# Side-chain edits at the interface between a minibinder and PYL8

The target was the abscisic acid receptor PYL8: MMVTNDYITVNGSGSGGFGKIEEDYIKRHHKHDVHDHQCSSSLVKHIKAPVHLVWSLVRRFDQPQKYKPFVSRCIVQGDLQIGSVREVNVKSGLPATTSTERLELLDDEEHIFGMRIVGGDHRLKIIWNFSNFISTSSSKLQNYSSIVTVHPEVIDGRPGTLVIESFVVDVPDGNTKDETCYFVEALIKCNLKSLADVSEHLAVQDRTEPIDRI

The starting design was a 73-residue minibinder: EDDEDLEEFARERSKKFEKAFEKFEEFLEEAIAKGKTVEEIIREFRKKFGGEDEEIKAFFKVVVLEFRRERRR

Modelled complex:
């Protein structure tokens, strides 16, 4: 069984498996200042939904739970503009993890969304018993920042979206860059799969409804 | 109307992820109680979770690998 992988990752130095269009978008919009103690990668997802539907989900800094599968609630202090901070909690029934995140970029014309984790507990606490939890000795998401962009494309003759998500994060002591990137990439893949599913659901609804004349 | 349908769709998707996560937690607890090695856990994980989305499987593999790292401490 060959599974077509919609994800392409590049760790460090450039284009390793991206097409020329993806490389161009990454070079223009996904620049990170990556220091020696950090790792960085970019992921690509092709979504069978028009850009405006995908962006309608990505742009909502105040409502990540609309597409991020493990978010239980999100509370935003202040206006939804650059510098706003959200508190994100994991769904009940799972070990609690919190994330305090700041909106860094929001460009509705170019479809650029950027955020930084500024606090919270990001030690891996997915534990299989609550009496003796497994917690990593260090946070997996120190100095994390990310950029998401969405771009129009055509998929099977219909409007589609190329989503690019890139990040930079500290490599914890005792970890390798590959291990750290693999962890972060796995989280992003879950979010991007969910974004695709929700967006494509919206796209099906639009196709089956009468077209607005205005 | 569209918002209500979207919210229900998102809830169903979220339930799917939660169920997969619960199944994985039970699997890991059982394997550890039986004293299985990390290599045995990975092999059995591939059999039991082969039908899950690739993204979920990748994340669960991360958890197993972190378990191995913590054992080595």

All structures and binding outcomes described here were computed predictions, with no experimental measurements behind them.

## Helix 3 and the surface around target Phe183

Binding after F59L, K61H, V62A and E66L, all in binder helix 3, was predicted to improve. Leu59 kept the contacts of Phe59 with target Ala186 and Leu187 and also reached Phe70, Phe183 and Cys190. His61 hydrogen-bonded to target Tyr182, which the lysine had only grazed, while Ala62 still lay against Tyr182 and Phe183. Leu66 exchanged a salt bridge to target Lys140 for packing on Phe183. A closer fit to this largely nonpolar surface plausibly explained the gain, although no single edit could be credited. This variant became the template, the best design so far and the basis for further edits.

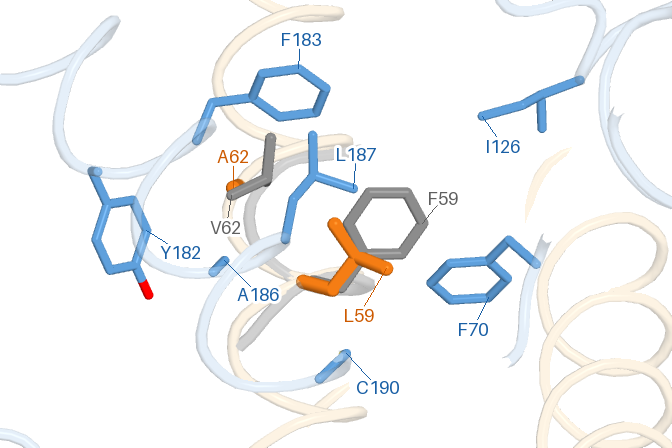
F59L and V62A near target Phe70, Tyr182 and Phe183, with old side chains in gray, new ones in orange and target residues in blue. In every panel, a dashed line is a polar contact in that particular model; a bond that most other predictions lack is treated as absent in the text.

For A58E and L66F, the prediction was that binding improved. Glu58 formed a salt bridge with target Lys189, which alanine could not offer. As the pose shifted, Phe66 extended beyond the leucine's contact with target Phe183 to Lys140, Pro172, Asn175, Glu179 and Thr180, and made backbone hydrogen bonds to Lys140 and Asn175. Either the charge pair or the broader aromatic surface could have helped, and both edits entered the template.

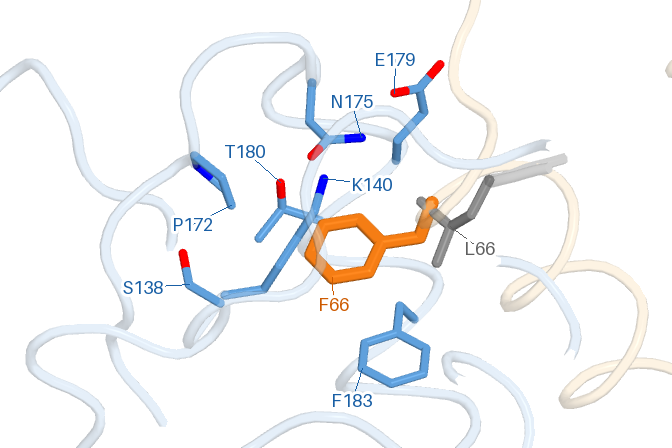
L66F among target Lys140, Pro172, Asn175, Glu179 and Phe183.

## Helix 1 and the binder's C-terminal end

The R13H and E29N variant was predicted to keep its affinity, and the template was retained. In helix 1, His13 lost the arginine's salt bridge to target Asp197 but still touched that residue and hydrogen-bonded to Ser194, perhaps an even exchange. Asn29 gave up the glutamate's contact with target Asn129.

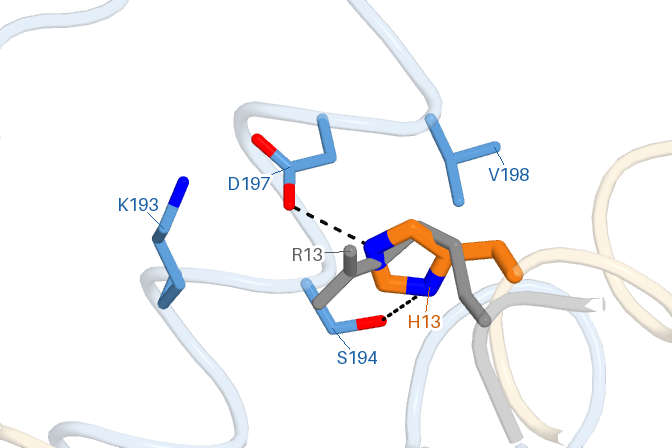
R13H beside target Ser194 and Asp197.

Once F66N and R68K were introduced, predicted binding became weaker. The small, polar Asn66 only brushed target Asn175, abandoning the surface that the ring had covered. In the adjoining binder loop, Lys68 kept neither the arginine's salt bridge to target Glu179 nor its contact with Phe133. The pose moved, either loss could have been responsible, and the edits were discarded.

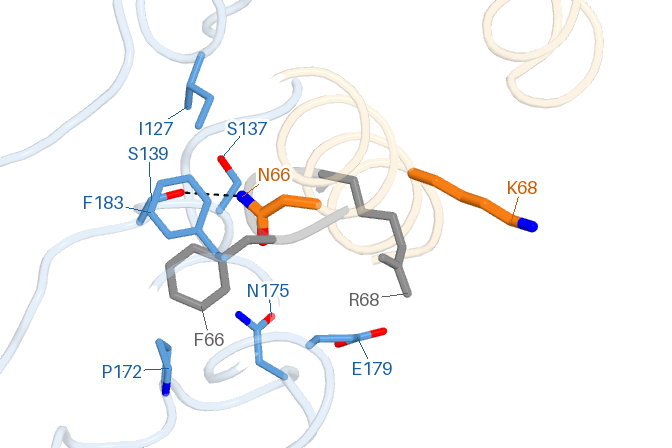
F66N and R68K near target Asn175, Glu179 and Phe183.

Against the template, F17L with E29D was predicted to tie and was not adopted. Leu17 preserved helix 1 packing on target Pro69 and Phe70 but no longer reached Cys190, while position 29 changed its target partner from Asn129 to Phe130. An aromatic ring at binder position 17 thus appeared dispensable.

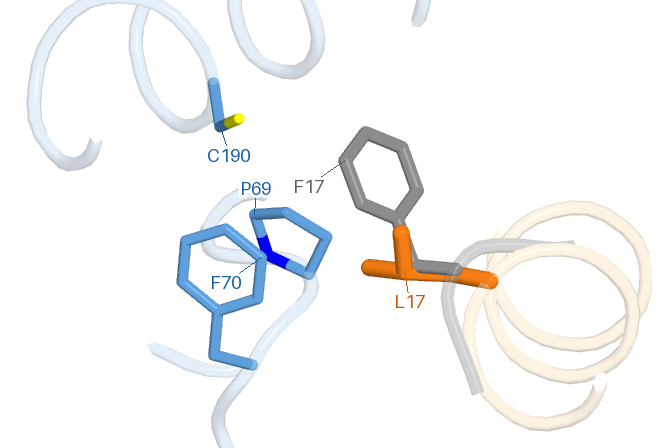
F17L beside target Pro69, Phe70 and Cys190.

D5S and R69V in the binder left modelled binding as it was, and the template stood. Early in helix 1, Ser5 turned a marginal contact with target Gln205 into a hydrogen bond. In the terminal loop, Val69 lost the arginine's packing on target Phe133 and Ile134 and its backbone hydrogen bond to Phe133. These loop contacts were presumably minor or offset by the new bond.

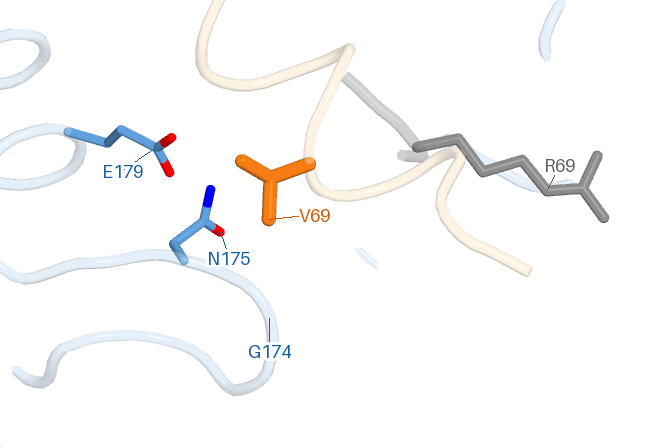
R69V near target Gly174, Asn175 and Glu179, with the old binder laid onto the new pose.

## Helices 1 and 3 along target residues 182 to 201

Binding after F9Y, I32L, E55R and F67L was predicted to fall sharply, and the variant was set aside. Binder Glu55 had hydrogen-bonded to target Tyr7 and lain against Lys189 and Lys193. Arg55 bonded to target Ser194 instead and brought positive charge to an already basic patch. Leu67 lost all of the phenylalanine's packing, including that on target Leu124, Ile134 and Phe183. In the shifted pose, Tyr9 also lost target Asp197, and Leu32 lost target Phe130. The edits at 55 and 67 seemed the likeliest causes, though neither was isolated.

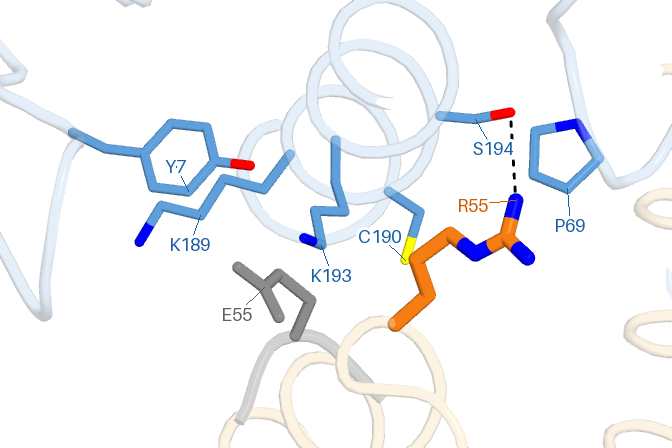
E55R among target Tyr7, Lys189, Lys193 and Ser194.

For S14Q, F24N, L28Y and A62F, the prediction was that binding deteriorated severely, and none was kept. No reliable pose emerged, so new contacts could not explain the result. In the template, Ser14 had hydrogen-bonded to target Pro69 and Lys91, Leu28 had touched target Phe130, and Phe24 had made no stable target contact. Ala62 had sat against target Tyr182 and Phe183, where a bulky ring may not have fitted.

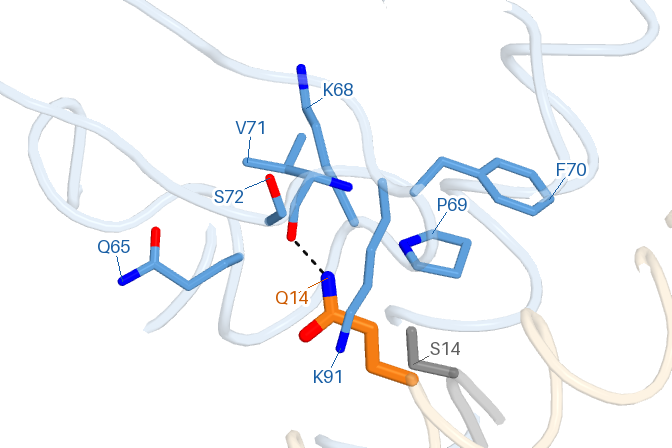
S14Q with target Pro69, Phe70 and Lys91.

The R13S, V38Y, E55F and R69W variant lost predicted affinity and was dropped. Ser13, Tyr38 in helix 2 and Trp69 all lacked persistent target contacts, so the bridge to target Asp197 and packing on Phe133 disappeared as the pose changed. Phe55 still lay along target Lys189 and Lys193, but it could neither complement their charge nor hydrogen-bond to Tyr7. The cost may have been shared among these losses.

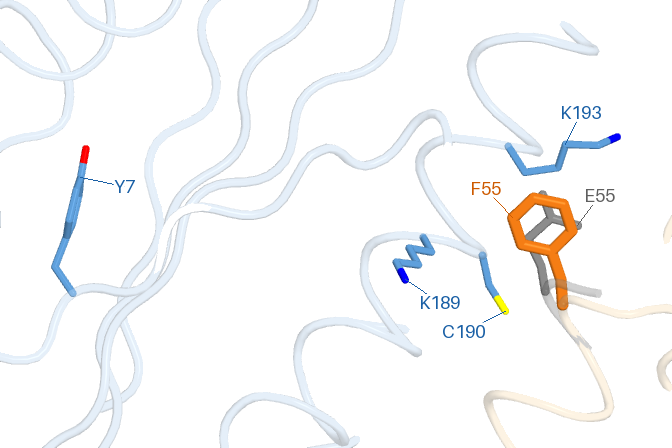
E55F beside target Tyr7, Lys189 and Lys193.

Once E1K, R13N, E25L and A62M were introduced, the design was predicted to be a far weaker binder and was rejected. Position 1 stayed off the interface, Asn13 traded the bridge to target Asp197 for a hydrogen bond to Ser194, and Leu25 gained target Phe130. Met62 kept target Tyr182, but both it and binder Leu59 lost contact with Phe183 as the pose moved. Since His13 had lost the same bridge without evident cost, crowding by the longer side chain at 62 was a plausible cause.

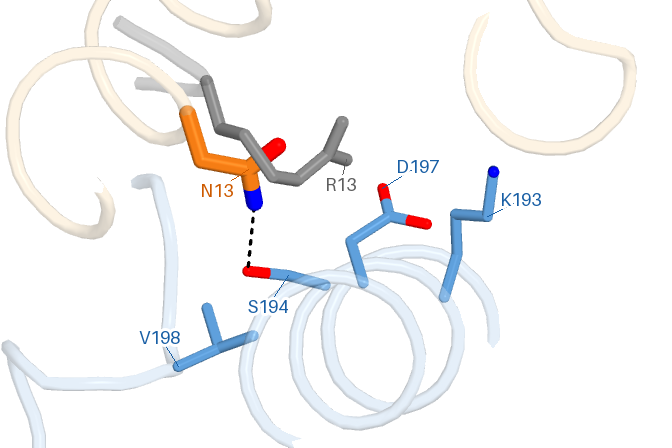
R13N near target Lys193, Ser194 and Asp197.

## The end of helix 3 near target Asn175 and Phe183

Against the template, E25A, I32K, F66L and R71L together were expected to tie, and they were not carried forward. In an altered pose, Leu66 covered less of the target than phenylalanine but retained Asn175, Glu179 and Phe183, along with the backbone bond to Asn175. Lys32 lost the isoleucine's packing on target Phe130 and Phe133. Binder Ala25 and Leu71 picked up those respective rings, the latter at the expense of a salt bridge to target Glu179, and this new nonpolar contact may have compensated.

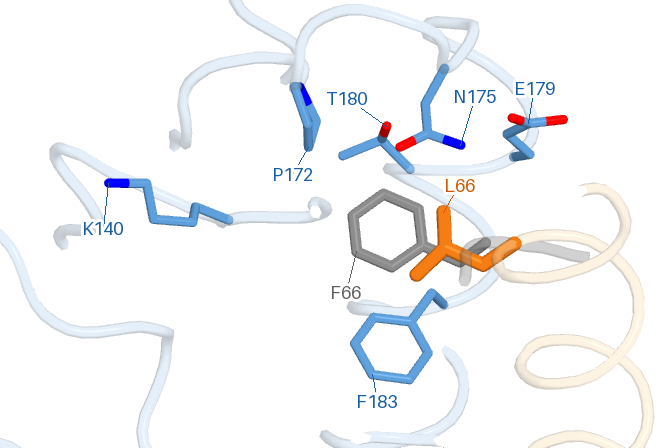
F66L among target Pro172, Asn175, Glu179 and Phe183.

F67K and R69A in the binder weakened predicted binding and were not kept. Lys67 only skimmed the target where phenylalanine had nestled against Leu124, Ile127, Ile134 and Phe183, and Ala69 lost the arginine's hold on target Phe133 and Ile134. Because Val69 had shed the same contacts without a net penalty, replacing the ring at 67 with a charge was the more probable cause.

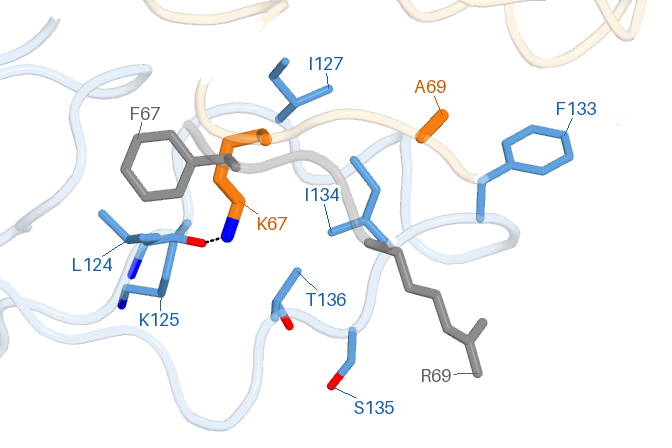
F67K and R69A near target Leu124, Ile127, Phe133 and Ile134.

Binding after S14Q and F66V was predicted to decline, leaving the template unchanged. Gln14 replaced the serine's hydrogen bonds to target Pro69 and Lys91 with one to the Val71 backbone. The short, branched Val66 merely grazed target Ile127 in a displaced pose. As with Asn66, leaving the surface around target Phe183 may have been costly, although a contribution from Gln14 could not be excluded.

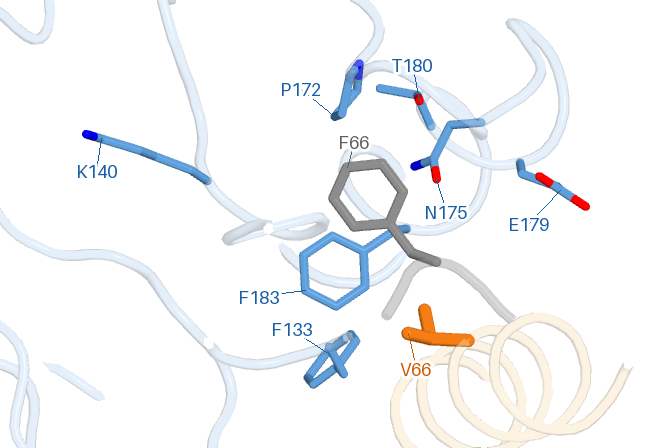
F66V near target Pro172, Asn175 and Phe183.

## Helix 1 and the target loops at Phe70 and Lys91

For D2P and E18V, the prediction was that binding improved. Glu18 had made only glancing contact with target Lys91 and Ser92, whereas Val18 packed against Phe70 and Lys91, and neighbouring binder Phe21 gained target Ser92. Pro2 scarcely reached target Gln205, from a position that had made no lasting contact. The added nonpolar packing at 18 offered the clearer explanation, but an effect of proline at the start of the helix remained possible. Both edits joined the template.

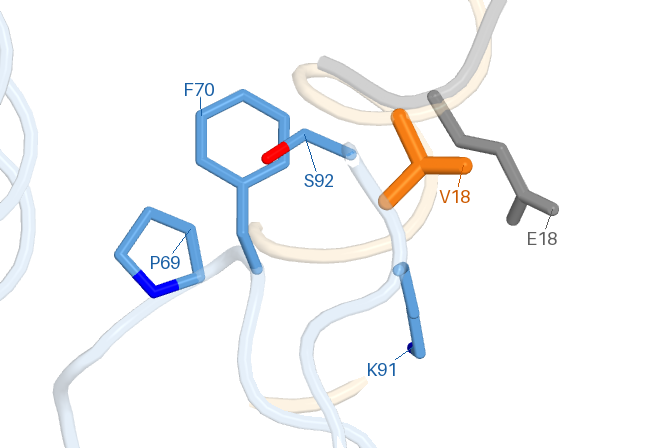
E18V beside target Phe70, Lys91 and Ser92.

The R11E and F17A variant kept the computed affinity of this new template and did not replace it. Glu11 formed a salt bridge with target Lys91, where arginine had had no steady partner. Ala17 retained target Phe70 but lost Pro69 and Cys190. The bridge may have balanced this loss, and the result again suggested that position 17 did not need a large side chain.

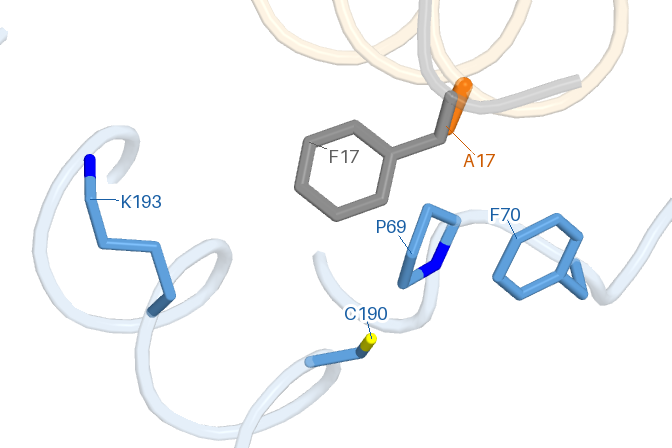
F17A near target Pro69, Phe70 and Cys190.

## The two ends of the interface

Once R13I and R69S were introduced, the binder was predicted to be neither tighter nor weaker, and the template stayed. Ile13 rested on target Ser194 and Asp197, removing both the arginine's salt bridge to Asp197 and its like-charge approach to Lys193, effects that may have cancelled. Ser69 lost the contacts with target Asn132 and Phe133, consistent with a modest role for binder Arg69.

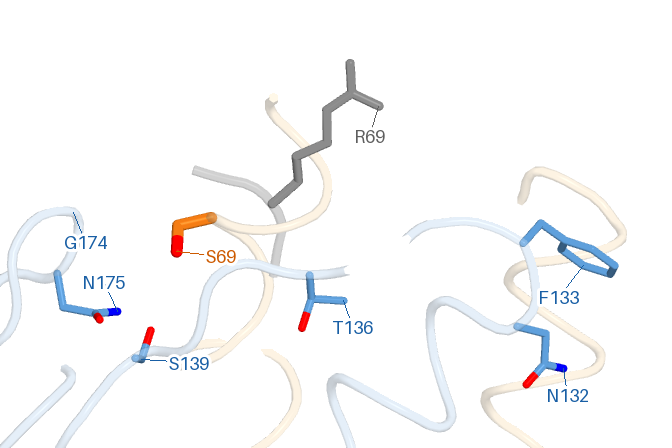
R69S near target Asn132, Phe133, Gly174 and Asn175.

Against the template, A62D with F66W was predicted to lose heavily and was discarded. Asp62 placed a carboxylate beside target Tyr182 and Phe183 and hardly touched either ring. Trp66 retained target Ser139, Asn175 and Phe183 and gained Leu124, but lost Leu141, Pro172, Glu179, Thr180 and the backbone hydrogen bond. Charge on a nonpolar surface, an oversized ring or both could have driven the accompanying change in pose.

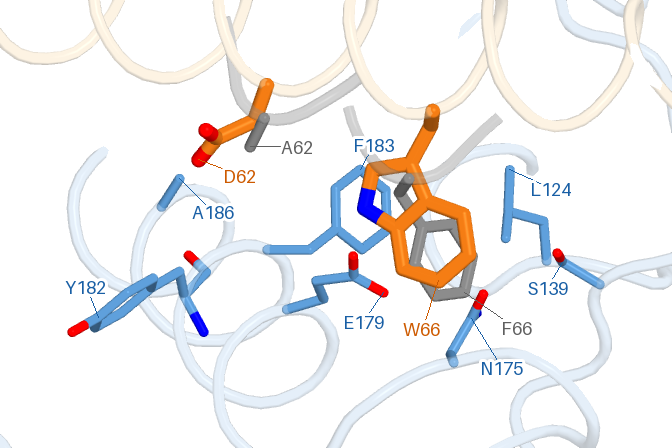
F66W and A62D among target Asn175, Tyr182, Phe183 and Ala186.

F9L and F66L in the binder greatly weakened modelled binding and were not adopted. Phe9 had lain on target Asp197, Val198 and His201, whereas Leu9 touched His201 and Leu202, and binder Leu6 also left Val198 as the pose shifted. Leu66 contacted only target Ile127 and Phe183, without the backbone bond to Asn175. F66L had been tolerated among other edits, so the loss pointed to Phe9 or to shrinking both aromatic residues at once.

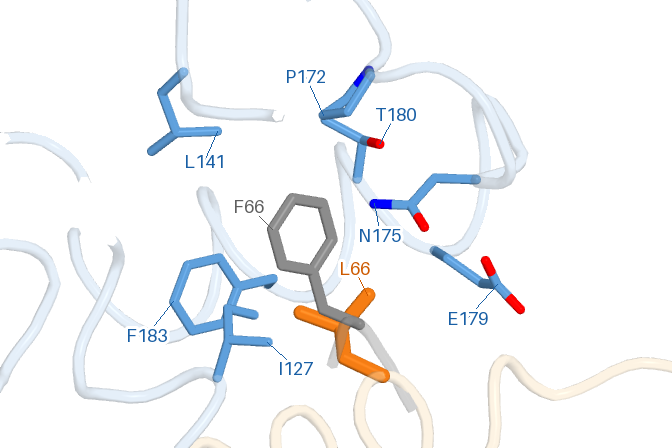
F66L near target Ile127, Leu141, Asn175 and Phe183.

## The interface as a whole

The best design was the template established by D2P and E18V, which also carried A58E, F59L, K61H, V62A and, by way of leucine, E66F. It had a confidently modelled interface and was predicted to bind far better than the starting design.

Its sequence was: EPDEDLEEFARERSKKFVKAFEKFEEFLEEAIAKGKTVEEIIREFRKKFGGEDEEIKELFHAVVLFFRRERRR

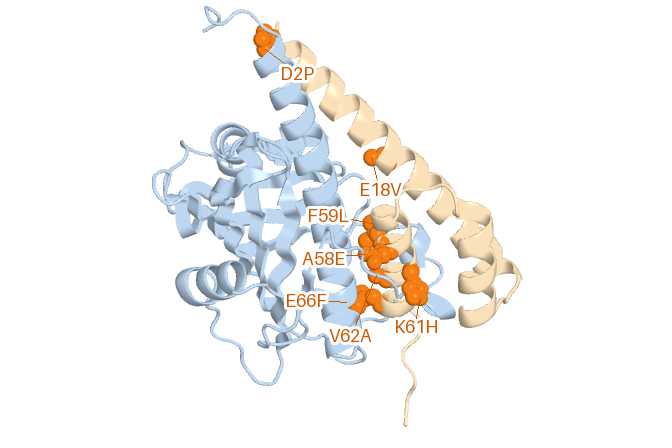
The whole final complex, with the target in pale blue, the binder in pale orange and side chains that differ from the start as orange spheres.

Because edits always came in groups, the preferences at individual positions remained inferences. The predictions favored a nonpolar helix 3 face around target Phe183, with leucine at binder position 59, a small alanine at 62 and phenylalanines at 66 and 67. Polar partners bordered this face: binder Glu55 and Glu58 at the target's basic Lys189 and Lys193 patch, and binder His61 at target Tyr182. On helix 1, they favored Phe9 against target Val198 and His201, a small hydrogen-bonding Ser14 at target Pro69, and nonpolar Val18 against target Phe70. Binder positions 13, 17, 29 and 69 each tolerated some replacements.

The changes to avoid, judging by the variants predicted to bind less well, were bulk or charge at binder position 62, loss of the acid at 55, glutamine at 14, and replacement of phenylalanine at 9, 66 or 67. Leucine at 66 was tolerated in one setting but was not a dependable substitute.